# A nanobody against a Burkholderia prolyl 4-hydroxylase domain protein

The target, a prolyl 4-hydroxylase alpha subunit domain-containing protein from the Burkholderia cepacia complex: MYSPQYIRHEQPFPWADFSGSLQPEAIARLRESFGELALRKVGRASGPEKAYSFLVCSLVRDSARIHEALPEAWDELVAHFTATAYAKLMLELFGVAGTDALLDVEVFKYTESDWIGPHTDRPERLVTHLFYLNEAWESGFGGLLHLLAAPRTDAVVHTIMPLAPASVAFARSEISWHFVSPVAAGRERLSVRIDLKRRM

The starting nanobody: EVQLVESGGGLVQAGGSLGLSCSASGLLIRFYDMGWYRQAPGKQREFVARIRFYGKTEYADTVKGRFTISRDNAKNTVYLQMNSLKPEDTAVYYCSSQFGGAEPYWGQGTLVTVSS

Computed backbone of the complex, before any changes:
């Protein structure tokens, strides 16, 4: 049974931070085999909703595994989070219990100058859960998750370090503004994003 | 609204010094790489100097040792100190701000004229 410890927050919008979502040993194995994943660079320098640049690998799309084989640690991660108990808990946590939802799992790497600008995510998204694999990080490296009261980078209410074993989750809404600040040269910011989205 | 407003341009004799500043509104420069570019009559805009959000500075070879870029995040302002000015430094100087790999914002420019 998935039963993490968490603290719920209401400002600037409903979100939660979690402790112990993954054991330290699991995080280390994920980090050690990260290079076996085939990430590709994606980005958009400008656009009506958001601009971004980062490396990404999709592991699960619409509740279906994309790759026949994954490194053992990543296969275990996918099996763990695609279990019904995880989705049920996360939907209940944010008041959307009983919603028929699809799950996506994506892996991200941000390197020099990679970022994602202020956005609220696509409307079909219900809950986003982000967890971090970085063993050490400093605020001067950039790559911090900023939760915003408005669609502007000067409206920061909370800032979250992308440090293992932290994870954060939030419900998508018209006000769930957030961004990841650009990453300094020589740094690699590693994360996993799990999205629960309504079936369309 | 994002606005970048340059100031400090003017006429100066060769060998002299001039300080430019760029005040930003609608953004916090602490997240941005800030830069200066210039465009002389009949020429393409060229890079002059950049200061990364994490403090690293970069300069065009033609200005190294003579120009210094700096930033004051508390005042939301970036500066260009220009020393040992030459007639070939005559140009309109533009401030830029860039958020990671996004398209930059630009100021309207300030004219610097270096007389011989």
């Amino acid at each position: 049974m998935y039963s993490p410890q968490y603290i719920r927050h209401e400002q600037p919008f409903p979100w939660a931070d979690f402790s112990g979502s993954l054991q330290p040993e699991a995080i280390a194995r994920l980090r050690e085999s990260f290079g076996e994943l085939a990430l590709r660079k994606v980005g958009r320098a400008s656009g009506p909703e958001k601009a971004y640049s980062f490396l990404v690998c999709s592991l699960v799309r619409d509740s279906a595994r994309i790759h026949e084989a994954l490194p053992e640690a990543w296969d275990e991660l996918v099996a763990h989070f695609t279990a019904t108990a995880y989705a049920k808990l996360m939907l209940e946590l944010f008041g959307v219990a009983g919603t028929d939802a699809l799950l996506d799992v994506e892996v991200f790497k941000y390197t020099e100058s990679d970022w994602i600008g202020p956005h609220t995510d696509r409307p079909e998204r219900l809950v986003t859960h982000l967890f971090y694999l970085n063993e050490a990080w400093e605020s001067g490296f950039g790559g911090l998750l900023h939760l915003l009261a408005a669609p502007r980078t000067d409206a920061v209410v909370h800032t979250i370090m992308p440090l293992a074993p932290a994870s954060v989750a939030f419900a998508r809404s018209e006000i769930s503004w957030h961004f990841v600040s650009p990453v300094a040269a020589g740094r690699e910011r590693l994360s996993v994003r799990i999205d629960l989205k309504r079936r369309m | 609204e994002v606005q970048l407003v340059e100031s400090g341009g003017g006429l100066v004799q060769a060998g002299g010094s001039l300080g430019l500043s760029c005040s930003a509104s609608g953004l916090l420069i602490r997240f941005y790489d800030m830069g200066w570019y210039r465009q002389a009559p009949g020429k393409q805009r060229e890079f002059v100097a950049r200061i990364r959000f994490y403090g690293k500075t970069e300069y065009a070879d033609t200005v190294k040792g003579r120009f210094t870029i700096s930033r004051d995040n508390a005042k939301n302002t970036v500066y260009l100190q220009m020393n040992s000015l030459k007639p070939e430094d005559t140009a309109v100087y533009y401030c830029s701000s860039q958020f990671g790999g996004a398209e930059p914002y630009w100021g309207q420019g300030t004219l610097v004229t270096v007389s011989s």

## The site

The site consists mostly of loops, with a few strand and helix residues. The binder's CDR1 lies against target His146, Thr153, Asp154, Phe179 and Ser181. CDR2 covers Phe141, Gly142 and Pro182 to Ala184, while CDR3 packs around Trp115 and forms backbone hydrogen bonds with Ala45 and Ser113.

Every structure and binding effect described here is computed, not measured. Numbering runs sequentially along each chain, without an antibody scheme, and all substitutions are in the binder.

## The edge of CDR1 and the target's Trp115 patch

Leu27Phe changes a CDR1 residue that has no lasting contact with the target. Predicted affinity is higher, and this becomes the best design so far. Phe27 makes no consistent contact either, so the contacts do not explain the gain.

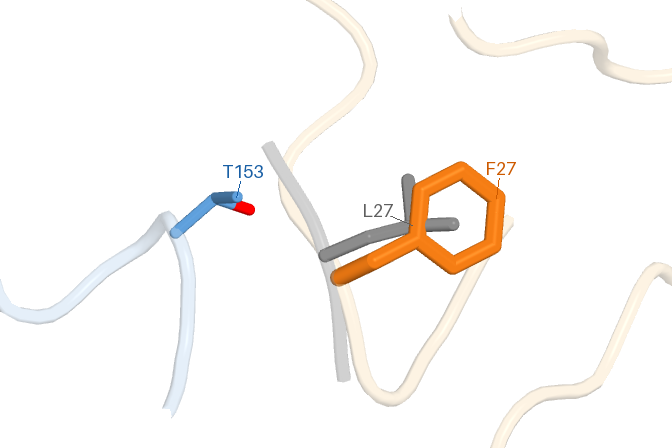
Leu27Phe near target Thr153, with the old side chain in gray, the new one in orange and target residues in blue. Dashes in these pictures mark polar contacts in a single prediction; the text follows the consensus of the predictions, so the two can differ.

Arg52Lys + Phe99Leu alters a CDR2 salt bridge to target Glu112 and a CDR3 ring that rests on target Trp115, Thr153, Phe179 and Pro182. The calculation strongly disfavors the pair and finds no reliable binding mode. Lysine keeps the charge with less reach, and leucine offers less surface than the ring; either could matter.

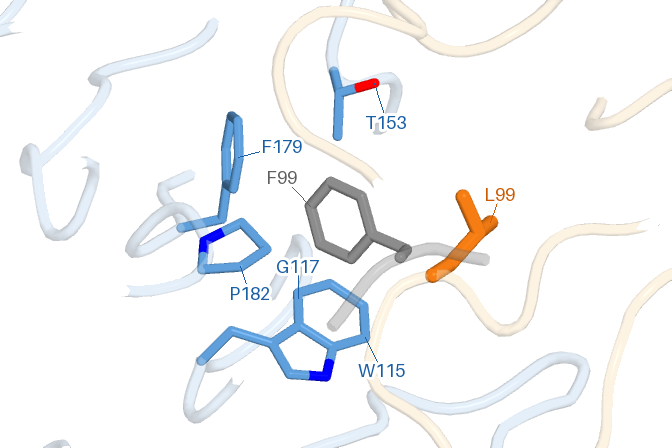
Phe99Leu with target Trp115, Thr153, Phe179 and Pro182.

Tyr54Arg + Phe99Ile + Ala102Gln replaces the same ring, along with residues that touch target Ala184 and Trp115, respectively. This variant is expected to be a much weaker binder. Its placement is uncertain, and although two nonpolar contacts receive long polar side chains, no single cause can be separated out.

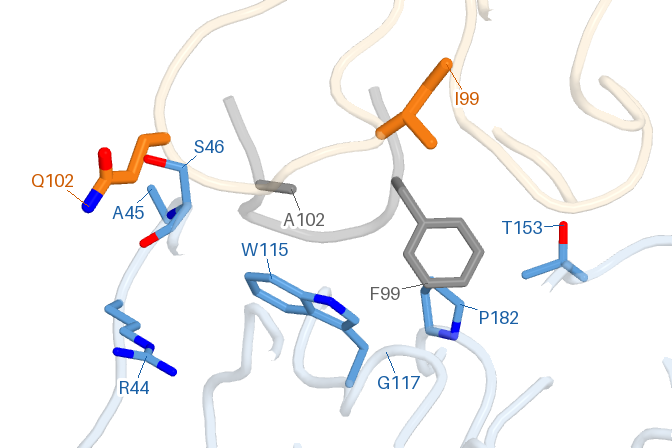
Phe99Ile + Ala102Gln, laid onto the earlier design's pose, with target Ala45, Trp115, Thr153 and Pro182.

In Leu28Trp + Phe99Ile + Gly101Asp, the ring at 99 changes together with a leucine against target Asp154 and a glycine whose backbone bonds to target Ser113. Predicted affinity is far lower. The binder shifts, and Trp28 adds contact with target Val156, but Ile99 keeps only Trp115 and Pro182. Asp101 loses the backbone bond, and binder Phe53 leaves target Phe141. These scattered losses plausibly outweigh the added packing.

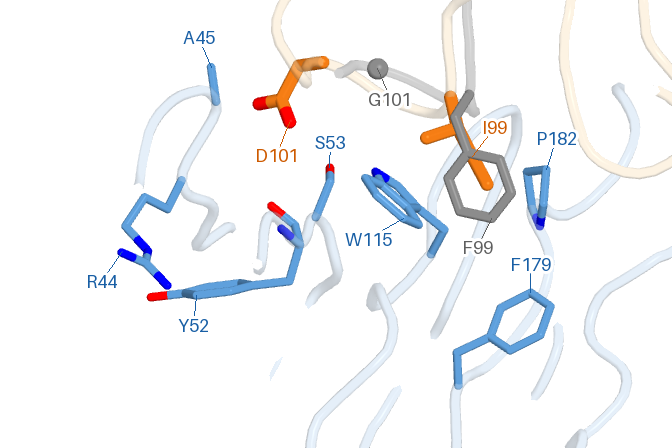
Phe99Ile + Gly101Asp with target Ala45, Ser53, Trp115, Phe179 and Pro182.

Ala102Gly removes a methyl group that sits against target Trp115. It is expected to reduce affinity sharply, so the Leu27Phe design remains the best so far. Glycine only grazes target Ala45 and Trp115. In this setting, the lost packing or a more flexible CDR3 may be responsible.

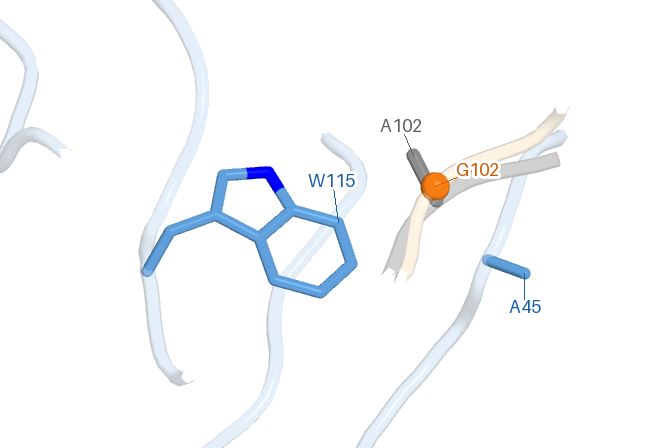
Ala102Gly with target Ala45 and Trp115.

## The target's Phe179 surface, between CDR1 and CDR3

Leu28Tyr + Phe31Thr + Glu103Leu touches three parts of the site. Leu28 meets target Asp154, Phe31 spans His146, Thr153, Phe179 and Ser181, and Glu103 lies on Ala45 and Ser46, with a backbone bond to Ala45. The variant is predicted to bind far more weakly and has no well-defined position. A small polar threonine would cover little of Phe31's patch, though the other changes may contribute.

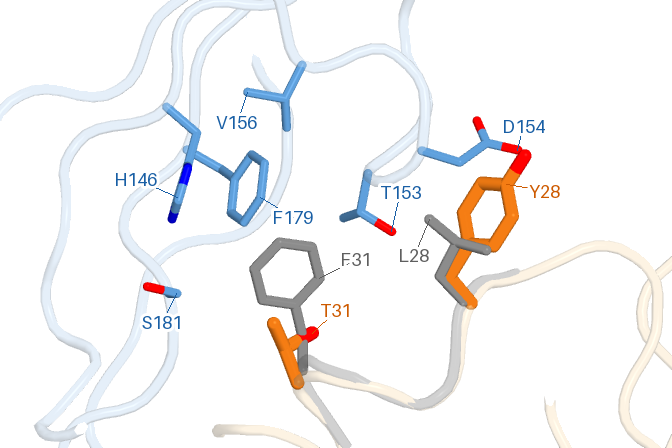
Phe31Thr + Leu28Tyr, laid onto the earlier design's pose, with target His146, Thr153, Asp154, Phe179 and Ser181.

Phe31Leu + Gln98Lys + Ala102Ile changes that same ring, a glutamine without a regular target partner, and the alanine on target Trp115. The combination is heavily disfavored by the calculation. No dependable complex emerges, so reduced packing at 31, added charge at 98 and crowding at 102 all remain possible causes.

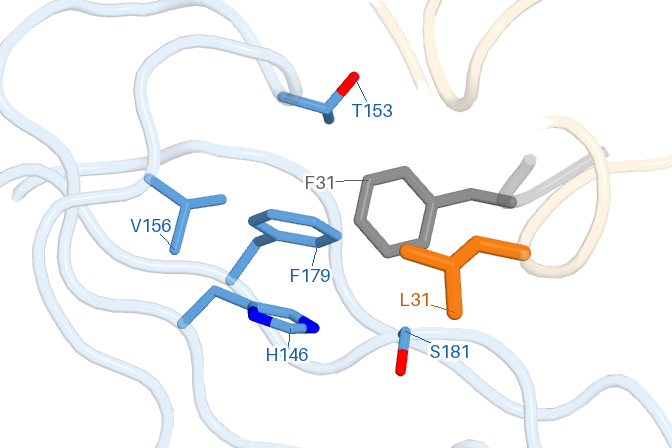
Phe31Leu with target His146, Thr153, Val156, Phe179 and Ser181.

Phe99Leu + Ala102Gly trims two side chains that both contact target Trp115. Predicted affinity is much lower, and the binder cannot be placed with confidence. In this Phe27 design, CDR3 may be left with too little surface to settle on the tryptophan.

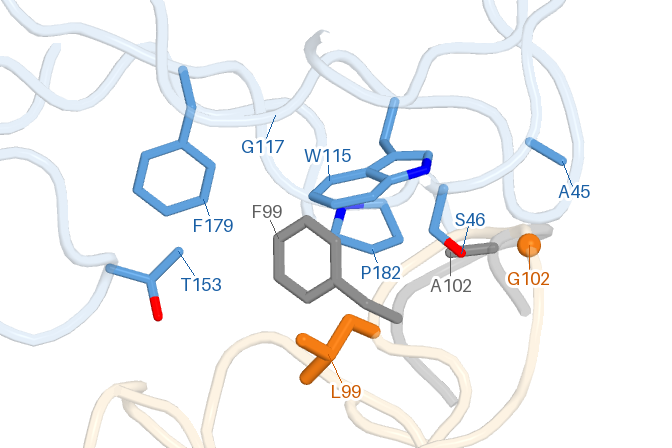
Phe99Leu + Ala102Gly with target Ala45, Trp115, Thr153, Phe179 and Pro182.

Phe99Met + Gly100Glu replaces the CDR3 ring and the adjacent glycine, which lightly brushes target Ser113, Trp115 and Pro182. A far weaker binder is expected, again without a clear binding mode. Methionine is more flexible than the ring, and glutamate brings bulk and charge close to a largely nonpolar surface. Their effects cannot be told apart.

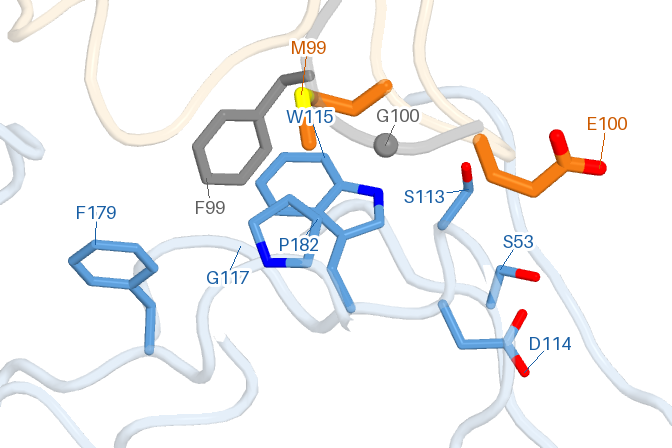
Phe99Met + Gly100Glu with target Ser113, Asp114, Trp115, Phe179 and Pro182.

Phe99Leu alone changes only the side chain on target Trp115, Thr153, Phe179 and Pro182. The calculation strongly disfavors it and yields no trustworthy pose. This substitution is therefore enough to unsettle the Phe27 design, perhaps because leucine cannot cover the same area in that arrangement.

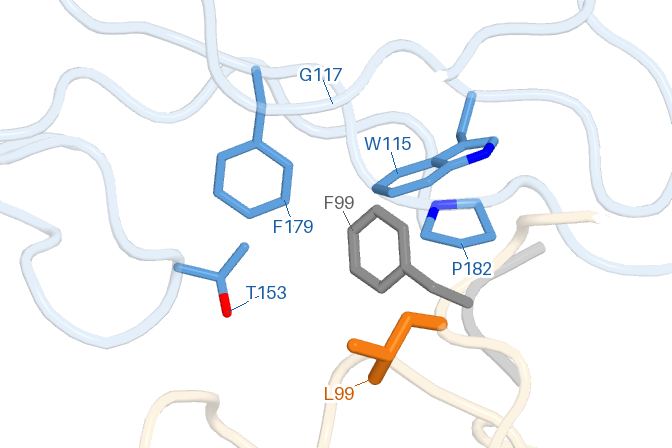
Phe99Leu with target Trp115, Gly117, Thr153, Phe179 and Pro182.

Phe31Val alone shrinks the CDR1 side chain that covers target His146, Thr153, Phe179 and Ser181. It is expected to reduce affinity greatly, and the modelled position becomes unreliable. Valine is still hydrophobic, which suggests that this patch rewards the reach and flat face of a ring.

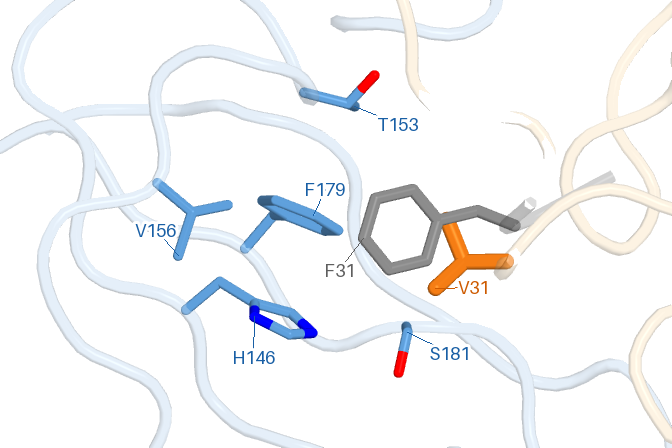
Phe31Val with target His146, Thr153, Val156, Phe179 and Ser181.

Phe27Leu + Phe99Leu + Ala102Gly restores the original residue at 27, where phenylalanine has no stable contact, and trims the two CDR3 side chains on target Trp115. This variant is predicted to bind more tightly, and all three substitutions are carried forward.

Leu99 packs against target Trp115 and Pro182, Gly102 only skims Trp115, and binder Gly101 loses its backbone bond to target Ser113. CDR1, however, gains contacts. Leu27 lightly touches target Thr153 and Asp154, Phe31 reaches Val156, and Tyr32 both packs against Thr153 and hydrogen bonds to it.

The same CDR3 pair is strongly disfavored with Phe27, so its effect depends on a residue in another loop. One possibility is that Leu27 lets CDR1 settle closer to Thr153 once the ring at 99 no longer lies against it.

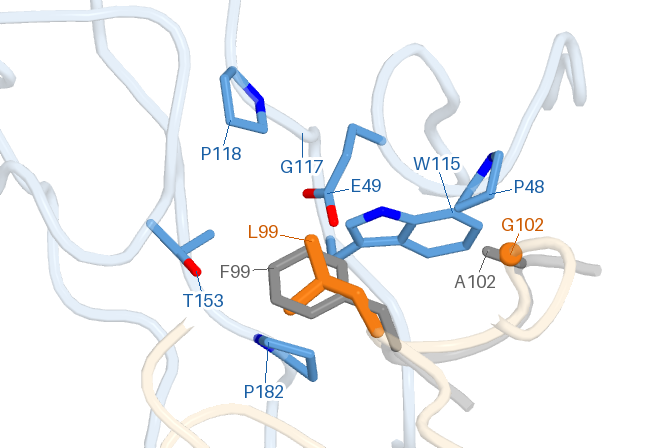
Phe99Leu + Ala102Gly with target Trp115, Gly117, Pro118, Thr153 and Pro182.

## CDR2 and the target's Pro182 loop

Phe53Tyr adds a hydroxyl to a ring that nestles among target Phe141, Gly142, Pro182, Val183 and Ala184. The result is expected to be a much weaker binder. Tyr53 hydrogen bonds to the backbone of Pro182 and Ala184, and binder Glu103 picks up target Ser46, but the ring now packs only against Pro182. Accommodating the hydroxyl probably displaces the ring, at a cost the new bonds do not repay.

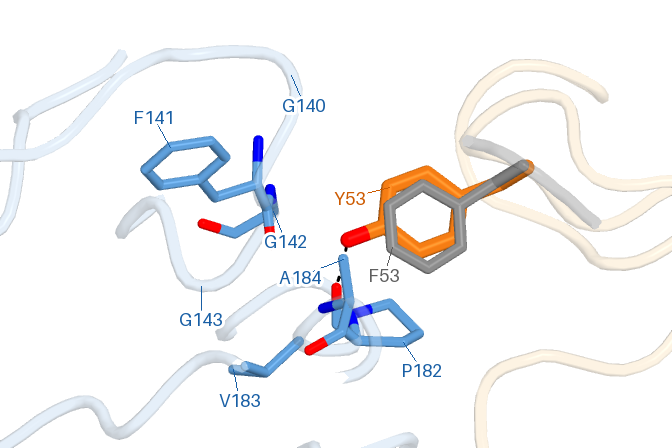
Phe53Tyr with target Phe141, Gly142, Pro182, Val183 and Ala184.

## CDR3 and the target's Glu112 to Trp115 loop

Arg30Lys + Gly101Tyr exchanges a CDR1 residue with no persistent target contact and a glycine that now just grazes target Ser113 and Trp115. The calculation favors the pair, making this the best design so far. Tyr101 lies along target Glu112, Ser113 and Trp115 and hydrogen bonds to the Glu112 backbone, while Lys30 stays unengaged. The tyrosine is the likelier source of the gain, since it covers surface that glycine leaves open, but it is not tested alone.

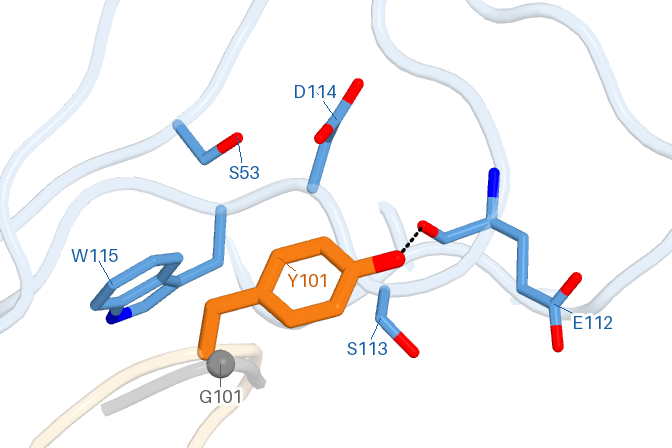
Gly101Tyr with target Ser53, Glu112, Ser113, Asp114 and Trp115.

Leu99Ile + Tyr101Arg changes the leucine on target Trp115 and Pro182 and the tyrosine along Glu112, Ser113 and Trp115. Predicted affinity is far lower. Ile99 keeps the leucine's partners. Arg101 forms a salt bridge with target Asp114 and hydrogen bonds to the backbone of Glu112 and Ser113, but it gives up Trp115 and approaches the positively charged target Lys41. Binder Leu28 and Tyr32 also lose their hydrogen bonds to target Thr153. Repulsion, lost aromatic packing and a disturbed CDR1 may together outweigh the new polar contacts.

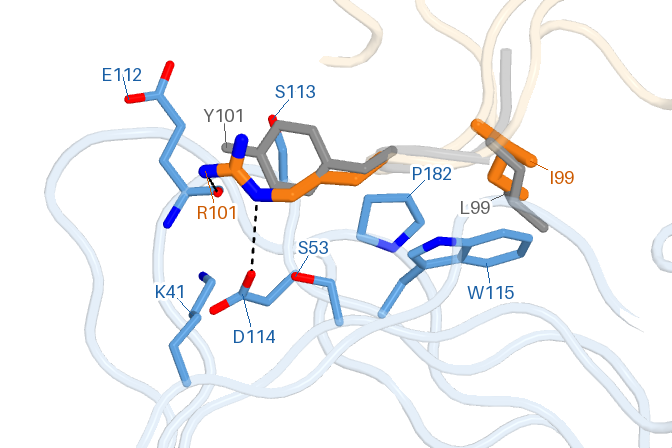
Tyr101Arg + Leu99Ile with target Lys41, Glu112, Ser113, Asp114, Trp115 and Pro182.

Phe31Val + Tyr101Gly removes two rings, one spanning target His146, Thr153, Val156, Phe179 and Ser181, the other lying along the Glu112 loop. The variant is predicted to bind more weakly and is not kept. Val31 retains only Phe179 and Ser181, and Gly101 makes only glancing contacts. A new backbone hydrogen bond from binder Gly26 to target Asp154 apparently cannot make up for the lost packing.

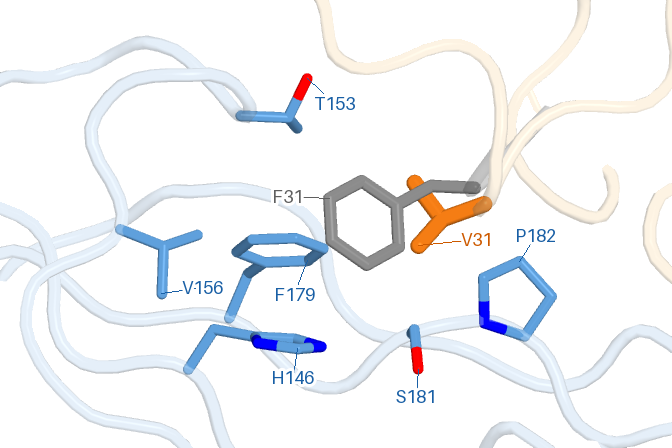
Phe31Val with target His146, Thr153, Val156, Phe179 and Ser181.

## The resulting complex

The best design overall carries Arg30Lys + Phe99Leu + Gly101Tyr + Ala102Gly, with the original Leu27 restored. Its interface is modelled with confidence, and its predicted affinity is far higher than that of the starting nanobody.

Its sequence: EVQLVESGGGLVQAGGSLGLSCSASGLLIKFYDMGWYRQAPGKQREFVARIRFYGKTEYADTVKGRFTISRDNAKNTVYLQMNSLKPEDTAVYYCSSQLGYGEPYWGQGTLVTVSS

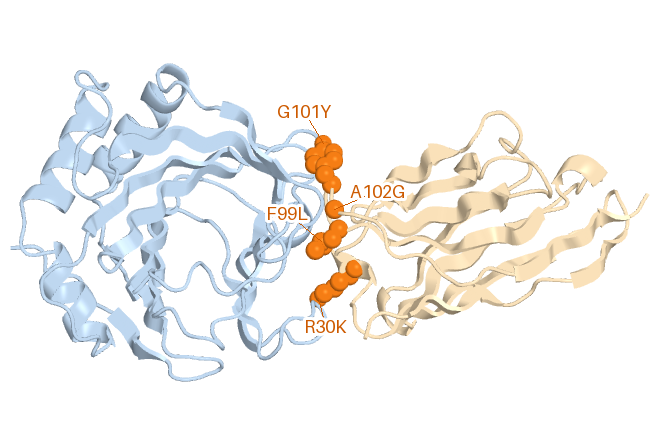
The whole final complex, with the target in pale blue, the binder in pale orange and side chains that differ from the start as orange spheres.

## What this target wants from a binder

The predictions favor aromatic side chains at three binder positions. Phe31 covers the target surface around His146, Val156 and Phe179, Phe53 fits between Gly142 and the Pro182 loop, and Tyr101 combines packing on Trp115 with a hydrogen bond to the Glu112 backbone. Single substitutions support the two phenylalanines, whereas the evidence for Tyr101 comes from combined changes.

Position 99 supplies a hydrophobic side chain to target Trp115 and Pro182. Leucine is favored there in the company of Leu27 and Gly102, but not with Phe27, so these positions are best judged together. Around this core, binder Leu28 and Tyr32 hydrogen bond to target Thr153, Tyr54 rests on Ala184 and Ala185, and Glu103 makes a backbone bond to Ala45.

The calculations argue against a smaller side chain at 31 or a hydroxyl on the ring at 53. Variants with a charge at 100 or 101 are also disfavored, though each includes a change at 99. On this surface, extra hydrogen bonds or a salt bridge are not predicted to help when they come at the expense of ring packing.